A flat protein surface offers a binder no deep pocket to fill. Where β-strands display greasy side chains among polar and charged ones, a partner must cover the former while replacing the hydrogen bonds that the latter make with water. The site considered here, a patch of strands and an adjoining loop, belongs to a secretion system C-terminal sorting domain-containing protein from Chryseobacterium. The binder is a nanobody. All structures and binding effects described here are computed, and none is measured.

Target sequence: MSLPNPTIDILNIKTDSKINSVSVVDLTGRKVNVRLDSDKVDVRSLPAGTYLINVETKDGISTEKFIKK

Starting nanobody: QVQLQESGGGLVQAGGSLRLSCAASGSISQILLMGWYRQAPGKQRELLASIFVDDETHYADSVKDRFTISRDNAKNTVYLQINSLKPEDTAVYYCNSLSLNDDGEFEFYWGQGTQVTVSS

Co-folded model of the target and the binder:
Amino acid sequence: MSLPNPTIDILNIKTDSKINSVSVVDLTGRKVNVRLDSDKVDVRSLPAGTYLINVETKDGISTEKFIKK
Amino acid sequence: QVQLQESGGGLVQAGGSLRLSCAASGSISQILLMGWYRQAPGKQRELLASIFVDDETHYADSVKDRFTISRDNAKNTVYLQINSLKPEDTAVYYCNSLSLNDDGEFEFYWGQGTQVTVSS
């Protein structure tokens, strides 16, 4: 799995599998609400900063870091 | 489950240094990052530094010139070197970990804290 870094509006998740769910936390452990549309995650509402995203597919769970500008 | 134990706090004069330690035990293979926070009386807990499992680090702007986070994998221990201490650095310092559990959910664990007191 690969993610653009940094991102401004939309985080595109490149994966071969359907994304079942995502969850996003900031570095303090606060869960943040984002919208998943297929392979795109809308991060426009997030403050600038570093985040972790947890991506669930049929193949398992992937965790990646991304930077919001 | 992850358990965290901080140590290394104490009383120090302004301009001095301390090295804080945070030993991790339990399900340590699931840890994604560890971090150091502090909470001064009457203030909210603030993130100071984080270290990811790949050794990438992050620092709050307020401390990036004076604080250094590091890790000793053989001891499962993360350190915070805190230099050029000022009275305003007086706080309880907490270690924290962010882990991914077997269900694929983020879990957060906190230590008990270690007091750092900086006298003028």

Numbering runs sequentially along each chain and follows no antibody scheme. Edits are always in the nanobody, and each candidate is compared with the parent, the best design so far. The starting design has no reliable pose on the target.

## Candidate 1: L100I, G104D

Two CDR3 residues change, Leu100 to its β-branched isomer and Gly104 to an acid; neither has defined contacts. The candidate is predicted to bind worse and is dropped. It too lacks a reliable pose, so contacts cannot explain the loss.

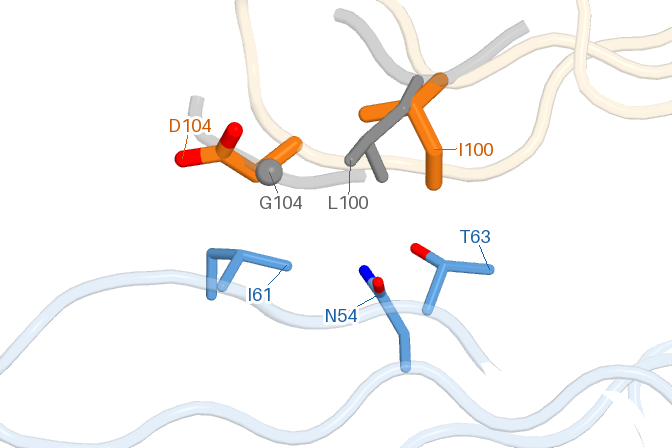
L100I and G104D near target Asn54, Ile61 and Thr63, with old side chains gray, new ones orange and target residues blue. Here and below, any dashes link polar atoms that lie close in one sampled model; the text counts only contacts that most of the models share.

## Candidate 2: E56S

Serine replaces CDR2's Glu56, which has no known partner in this parent. Predicted binding is about the same, and glutamate stays. With neither design settled on the target, the comparison says little about this charge.

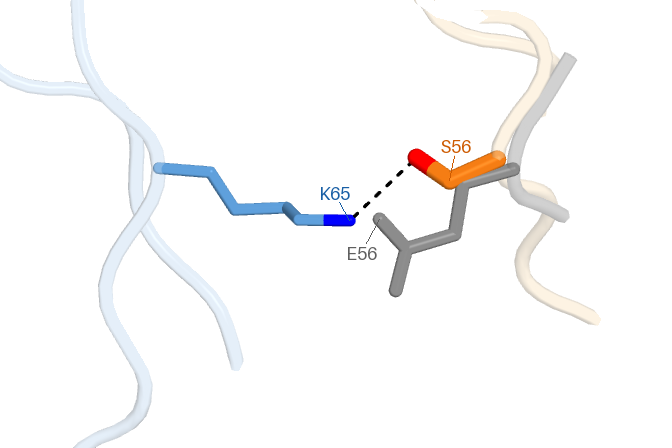
E56S beside target Lys65.

## Candidate 3: L32S, L33I, F108H

Leu32 and Leu33 in CDR1 change along with Phe108 in CDR3, all without assignable contacts. This combination is predicted to bind more weakly and is discarded. No pose emerges to show why.

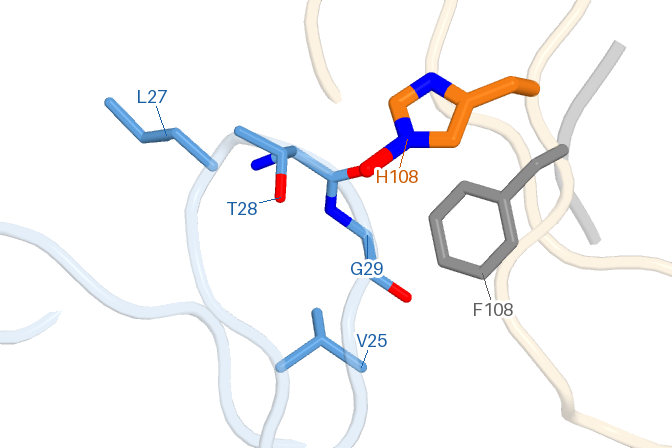
F108H with target Val25, Leu27, Thr28 and Gly29.

## Candidate 4: H58I, L98I, L100S

Isoleucines replace His58 in CDR2 and Leu98 in CDR3, while Leu100 becomes a small, polar serine. The old residues have no established contacts. The candidate is predicted to bind more tightly and becomes the parent.

A defined interface now appears. Ile58 rests against target Thr50, Ile98 meets target Leu27 and Leu52, and Ser100 hydrogen-bonds to target Asn54. Matching hydrocarbon to hydrocarbon and hydroxyl to amide plausibly fixes the orientation, although no single edit can take the credit.

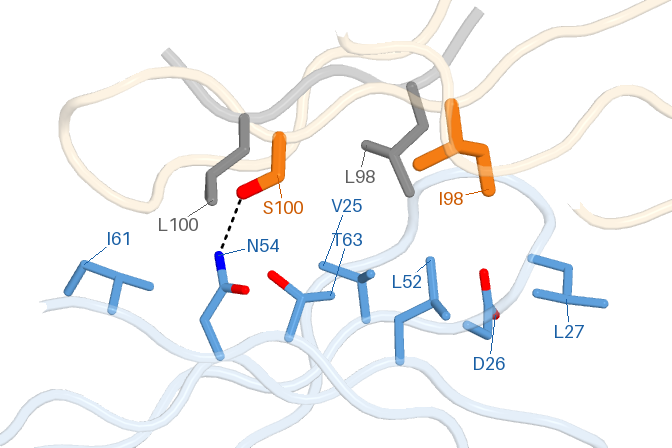
L98I and L100S among target Leu27, Leu52, Asn54 and Thr63.

## Candidate 5: E56Q, F106Q

The nanobody's Glu56 forms a salt bridge with target Lys65, and its CDR3 residue Phe106 lies across target Val25, Leu52, Ile53, Asn54 and Thr63. With both changed to glutamine, the design is predicted to bind far worse and is rejected. The pose is lost. Removing either the charge pair or the broad aromatic cover could be responsible.

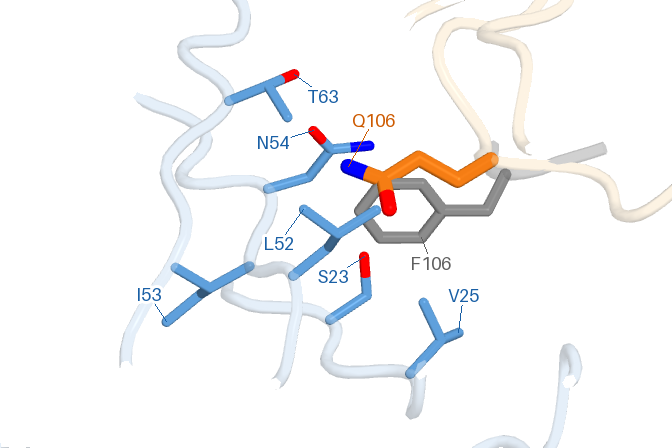
F106Q laid onto the parent's pose, near target Val25, Leu52, Ile53 and Asn54.

## Candidate 6: D54F, S100G, G104Y

Asp54 in CDR2 grazes target Lys65, while Ser100 and the backbone of Gly104 both hydrogen-bond to target Asn54. Replacing all three gives much weaker predicted binding, and the parent stands. No dependable pose remains. Glycine cannot supply serine's hydroxyl, and the two added rings may also be hard to accommodate.

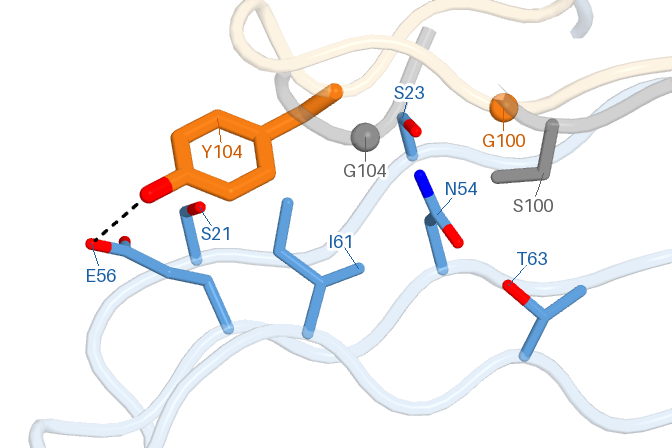
G104Y and S100G near target Ser23, Asn54, Ile61 and Thr63.

## Candidate 7: E105D

This edit shortens CDR3's Glu105, which only brushes target Asn54. The candidate is predicted to bind about as well as the parent and is not adopted. Aspartate keeps both the charge and the faint contact, so little changes chemically.

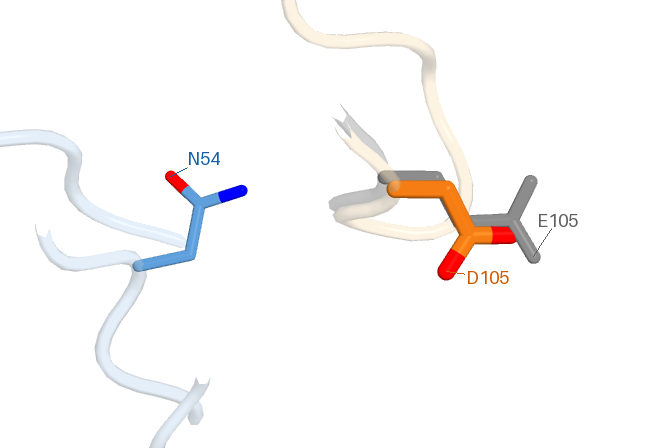
E105D beside target Asn54.

## Candidate 8: N96H, G104P

In CDR3, Asn96 hydrogen-bonds to the backbone of target Leu27, and Gly104 uses its own backbone to bond to target Asn54. With histidine and proline in their places, predicted binding is essentially unchanged, and neither is kept.

His96 leans on target Thr28, while Pro104 preserves the backbone bond and touches target Ile61. Nanobody Glu105 gains a salt bridge to target Lys31, and Trp110 loses contact with target Thr28. Gains and losses may cancel. Proline has no backbone NH, so the bond at 104 presumably uses the carbonyl.

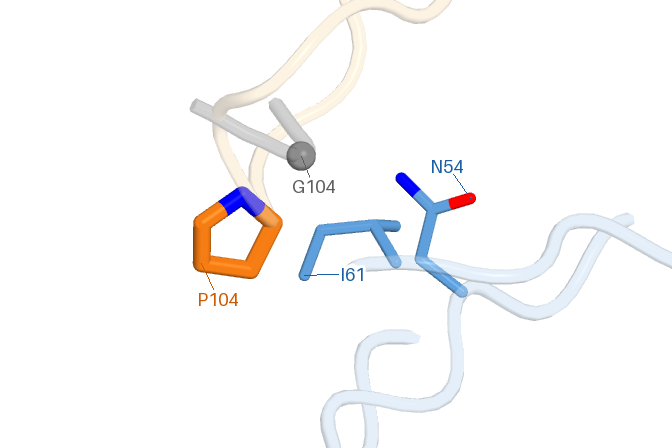
G104P with target Asn54 and Ile61.

## Candidate 9: L32A

Leu32 in CDR1, which lies against target Thr63, is trimmed to a methyl side chain. The result is predicted to bind far more tightly and becomes the parent.

Ala32 meets target Leu52 instead. Nanobody Leu33 and Phe52 gain contact with target Leu27, and Phe52 also reaches target Thr50. Meanwhile, nanobody Tyr37 and Asn96 give up their hydrogen bonds to the Leu27 backbone, and Tyr37 leaves target Thr28. The smaller residue probably lets the nanobody reseat, with hydrophobic packing that outweighs the lost bonds.

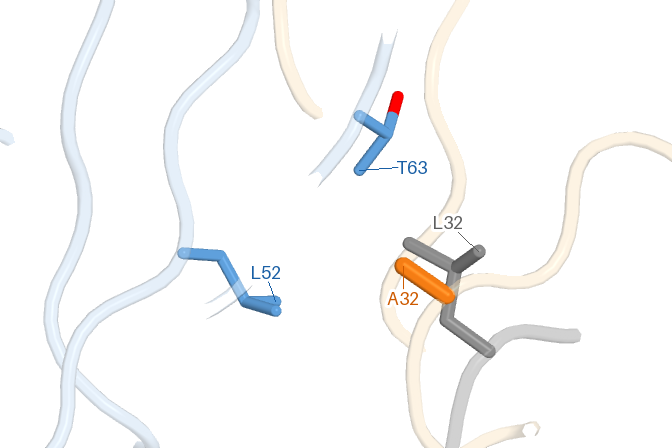
L32A with target Leu52 and Thr63.

## Candidate 10: S100Q

Ser100, now hydrogen-bonded to both Asn54 and Thr63 of the target, becomes glutamine. This one edit is predicted to make binding far worse, so serine stays. The candidate has no reliable pose. Glutamine can also form hydrogen bonds, but its longer side chain probably overshoots partners that a short hydroxyl reaches neatly.

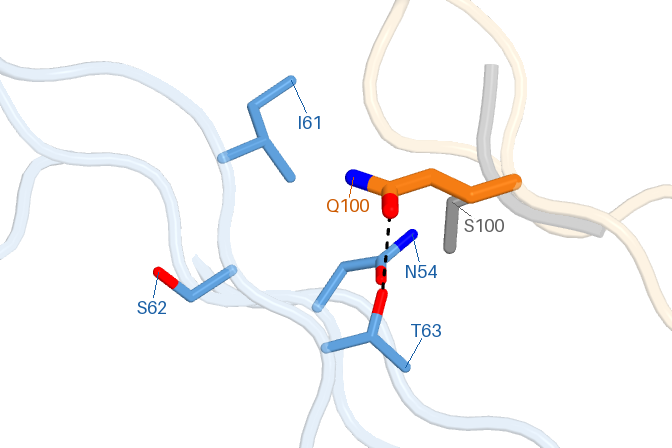
S100Q near target Asn54, Ile61, Ser62 and Thr63.

## Candidate 11: F52Y, D102S, F108W

Phe52 in CDR2 covers target Leu27, Thr50, Leu52 and Lys65. In CDR3, Asp102 skims target Ile61 and Phe108 sits against target Gly29. Changed together, they yield a design predicted to bind far more weakly, which is set aside. Its placement is uncertain. The enlarged aromatics may crowd the interface, though losing the acid could also matter.

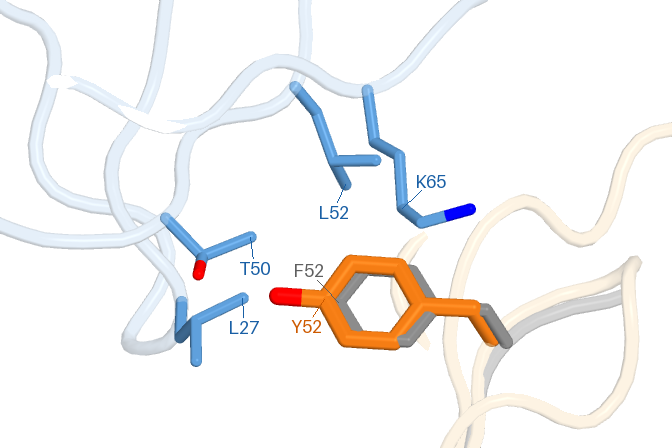
F52Y laid onto the parent's pose, with target Leu27, Thr50, Leu52 and Lys65.

## Candidate 12: D102I, G104N

Isoleucine replaces Asp102, with its marginal contact to target Ile61, and asparagine replaces Gly104, whose backbone bonds to target Asn54. The pair is predicted to bind much worse and is not kept. The pose disappears, which the slight contact at 102 does little to explain; an altered CDR3 shape is one possibility.

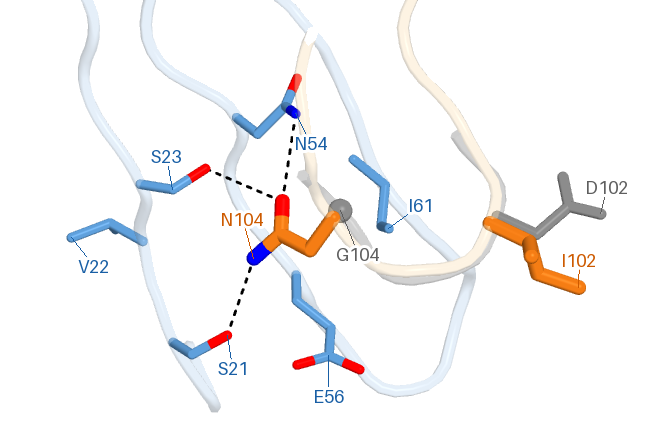
G104N and D102I near target Ser23, Asn54 and Ile61.

## Candidate 13: D102R, G104P, F108D

Asp102 reverses charge beside target Ile61, Gly104 becomes proline beside target Asn54, and an acid replaces Phe108 against target Gly29. Predicted binding is far weaker, so the parent remains. No convincing pose survives. Proline was tolerated in candidate 8, which casts suspicion on the charge changes, although the parent was different then.

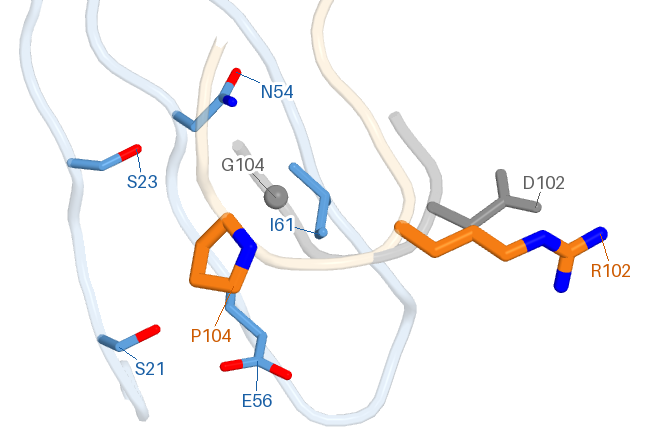
G104P and D102R near target Asn54, Glu56 and Ile61.

## Candidate 14: D54N, S100R, F106I

In this parent, Asp54 forms a salt bridge with target Lys65, Ser100 bonds to target Asn54 and Thr63, and Phe106 spans six target residues, including Val25 and Leu52. The triple variant is predicted to bind far worse and is rejected. It loses the pose along with a charge, a hydroxyl and a ring. Given candidate 10, the long arginine alone might suffice.

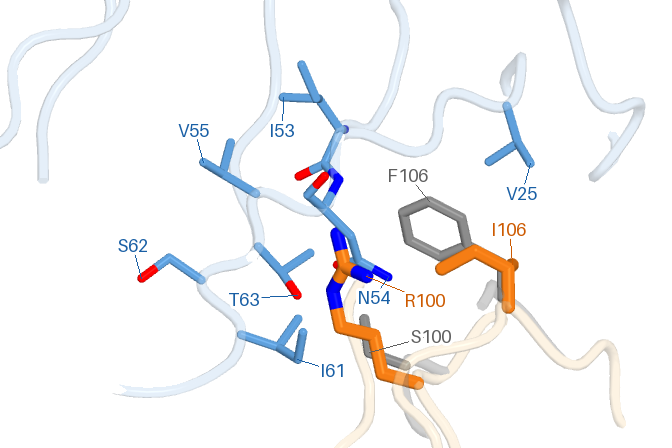
F106I and S100R laid onto the parent's pose, near target Val25, Ile53, Asn54 and Thr63.

## Candidate 15: E105D

Glu105 is shortened again, this time in a parent where it forms a salt bridge with target Lys31. The candidate is predicted to bind neither better nor worse, and glutamate stays. Asp105 makes only glancing contact with target Ser23, Lys31 and Asn54, and nanobody Phe106 leaves target Val24. The bridge apparently contributes little, perhaps because water competes for it.

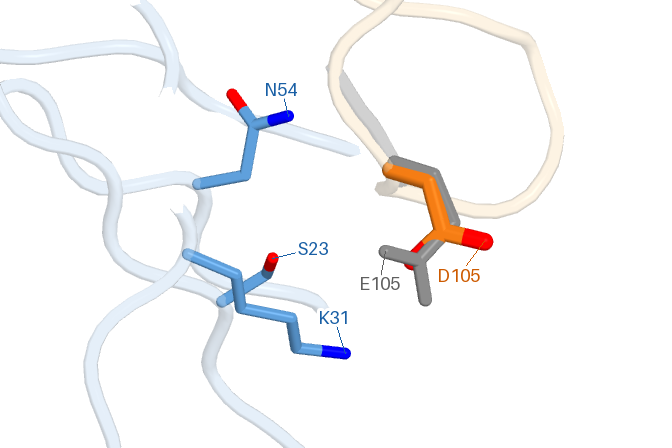
E105D with target Ser23, Lys31 and Asn54.

## Candidate 16: V53K, F108T

Val53 in CDR2 has no persistent target contact, while Phe108 rests on target Gly29. With lysine and threonine substituted, the candidate is predicted to bind better, and both edits are kept.

Lys53 likewise finds no steady partner, and Thr108 just grazes target Thr28 and Gly29. Nanobody Ile98 now lies against those two loop residues, and framework Leu47 gains target Leu27, while Phe106 leaves target Val24. Removing the ring may let the target's loop settle closer, but the two edits cannot be separated.

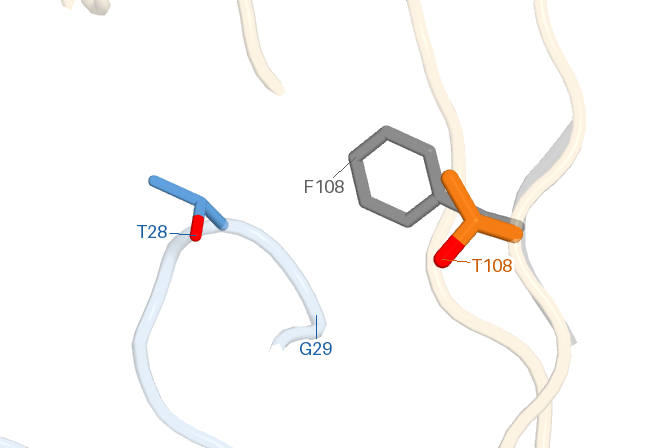
F108T beside target Thr28 and Gly29.

## The resulting design

Candidate 16 is the best overall, carrying L32A, V53K, H58I, L98I, L100S and F108T. It has a confidently modelled interface and is predicted to bind far more tightly than the start.

Final nanobody: QVQLQESGGGLVQAGGSLRLSCAASGSISQIALMGWYRQAPGKQRELLASIFKDDETIYADSVKDRFTISRDNAKNTVYLQINSLKPEDTAVYYCNSISSNDDGEFETYWGQGTQVTVSS

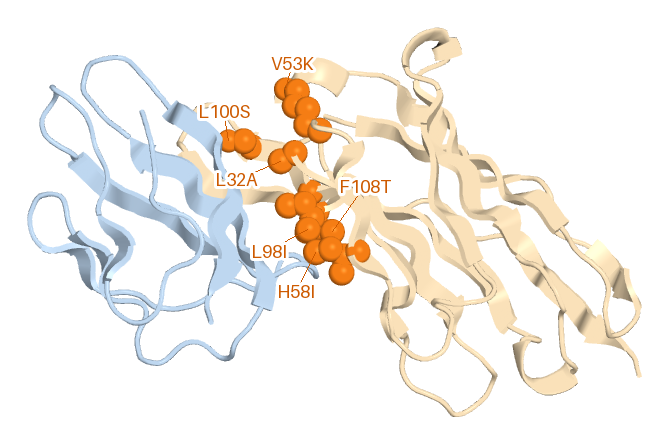
The final complex, with the target pale blue, the nanobody pale orange and side chains that differ from the start as orange spheres.

## What this target asks of a binder

The predictions favor hydrophobic cover for target Leu27 and Leu52, shared among nanobody Ala32, Leu33, Leu47, Phe52, Ile58 and Ile98, with Phe106 spread across the neighboring strands. Small size at 32 is the clearest single gain.

Target Asn54 and Thr63 are best served by a short hydroxyl at nanobody position 100, supported by a backbone bond from 104 to Asn54. Nanobody acids at 54 and 56 pair with target Lys65, though neither is tested alone in a defined pose. At 105 either acid serves, and threonine suits 108, at least alongside Lys53.

The predictions argue against a long side chain at 100. They also disfavor, though only through combined edits, replacing Phe106, removing the acids facing target Lys65, changing Asp102, or enlarging the aromatics at 52 and 108.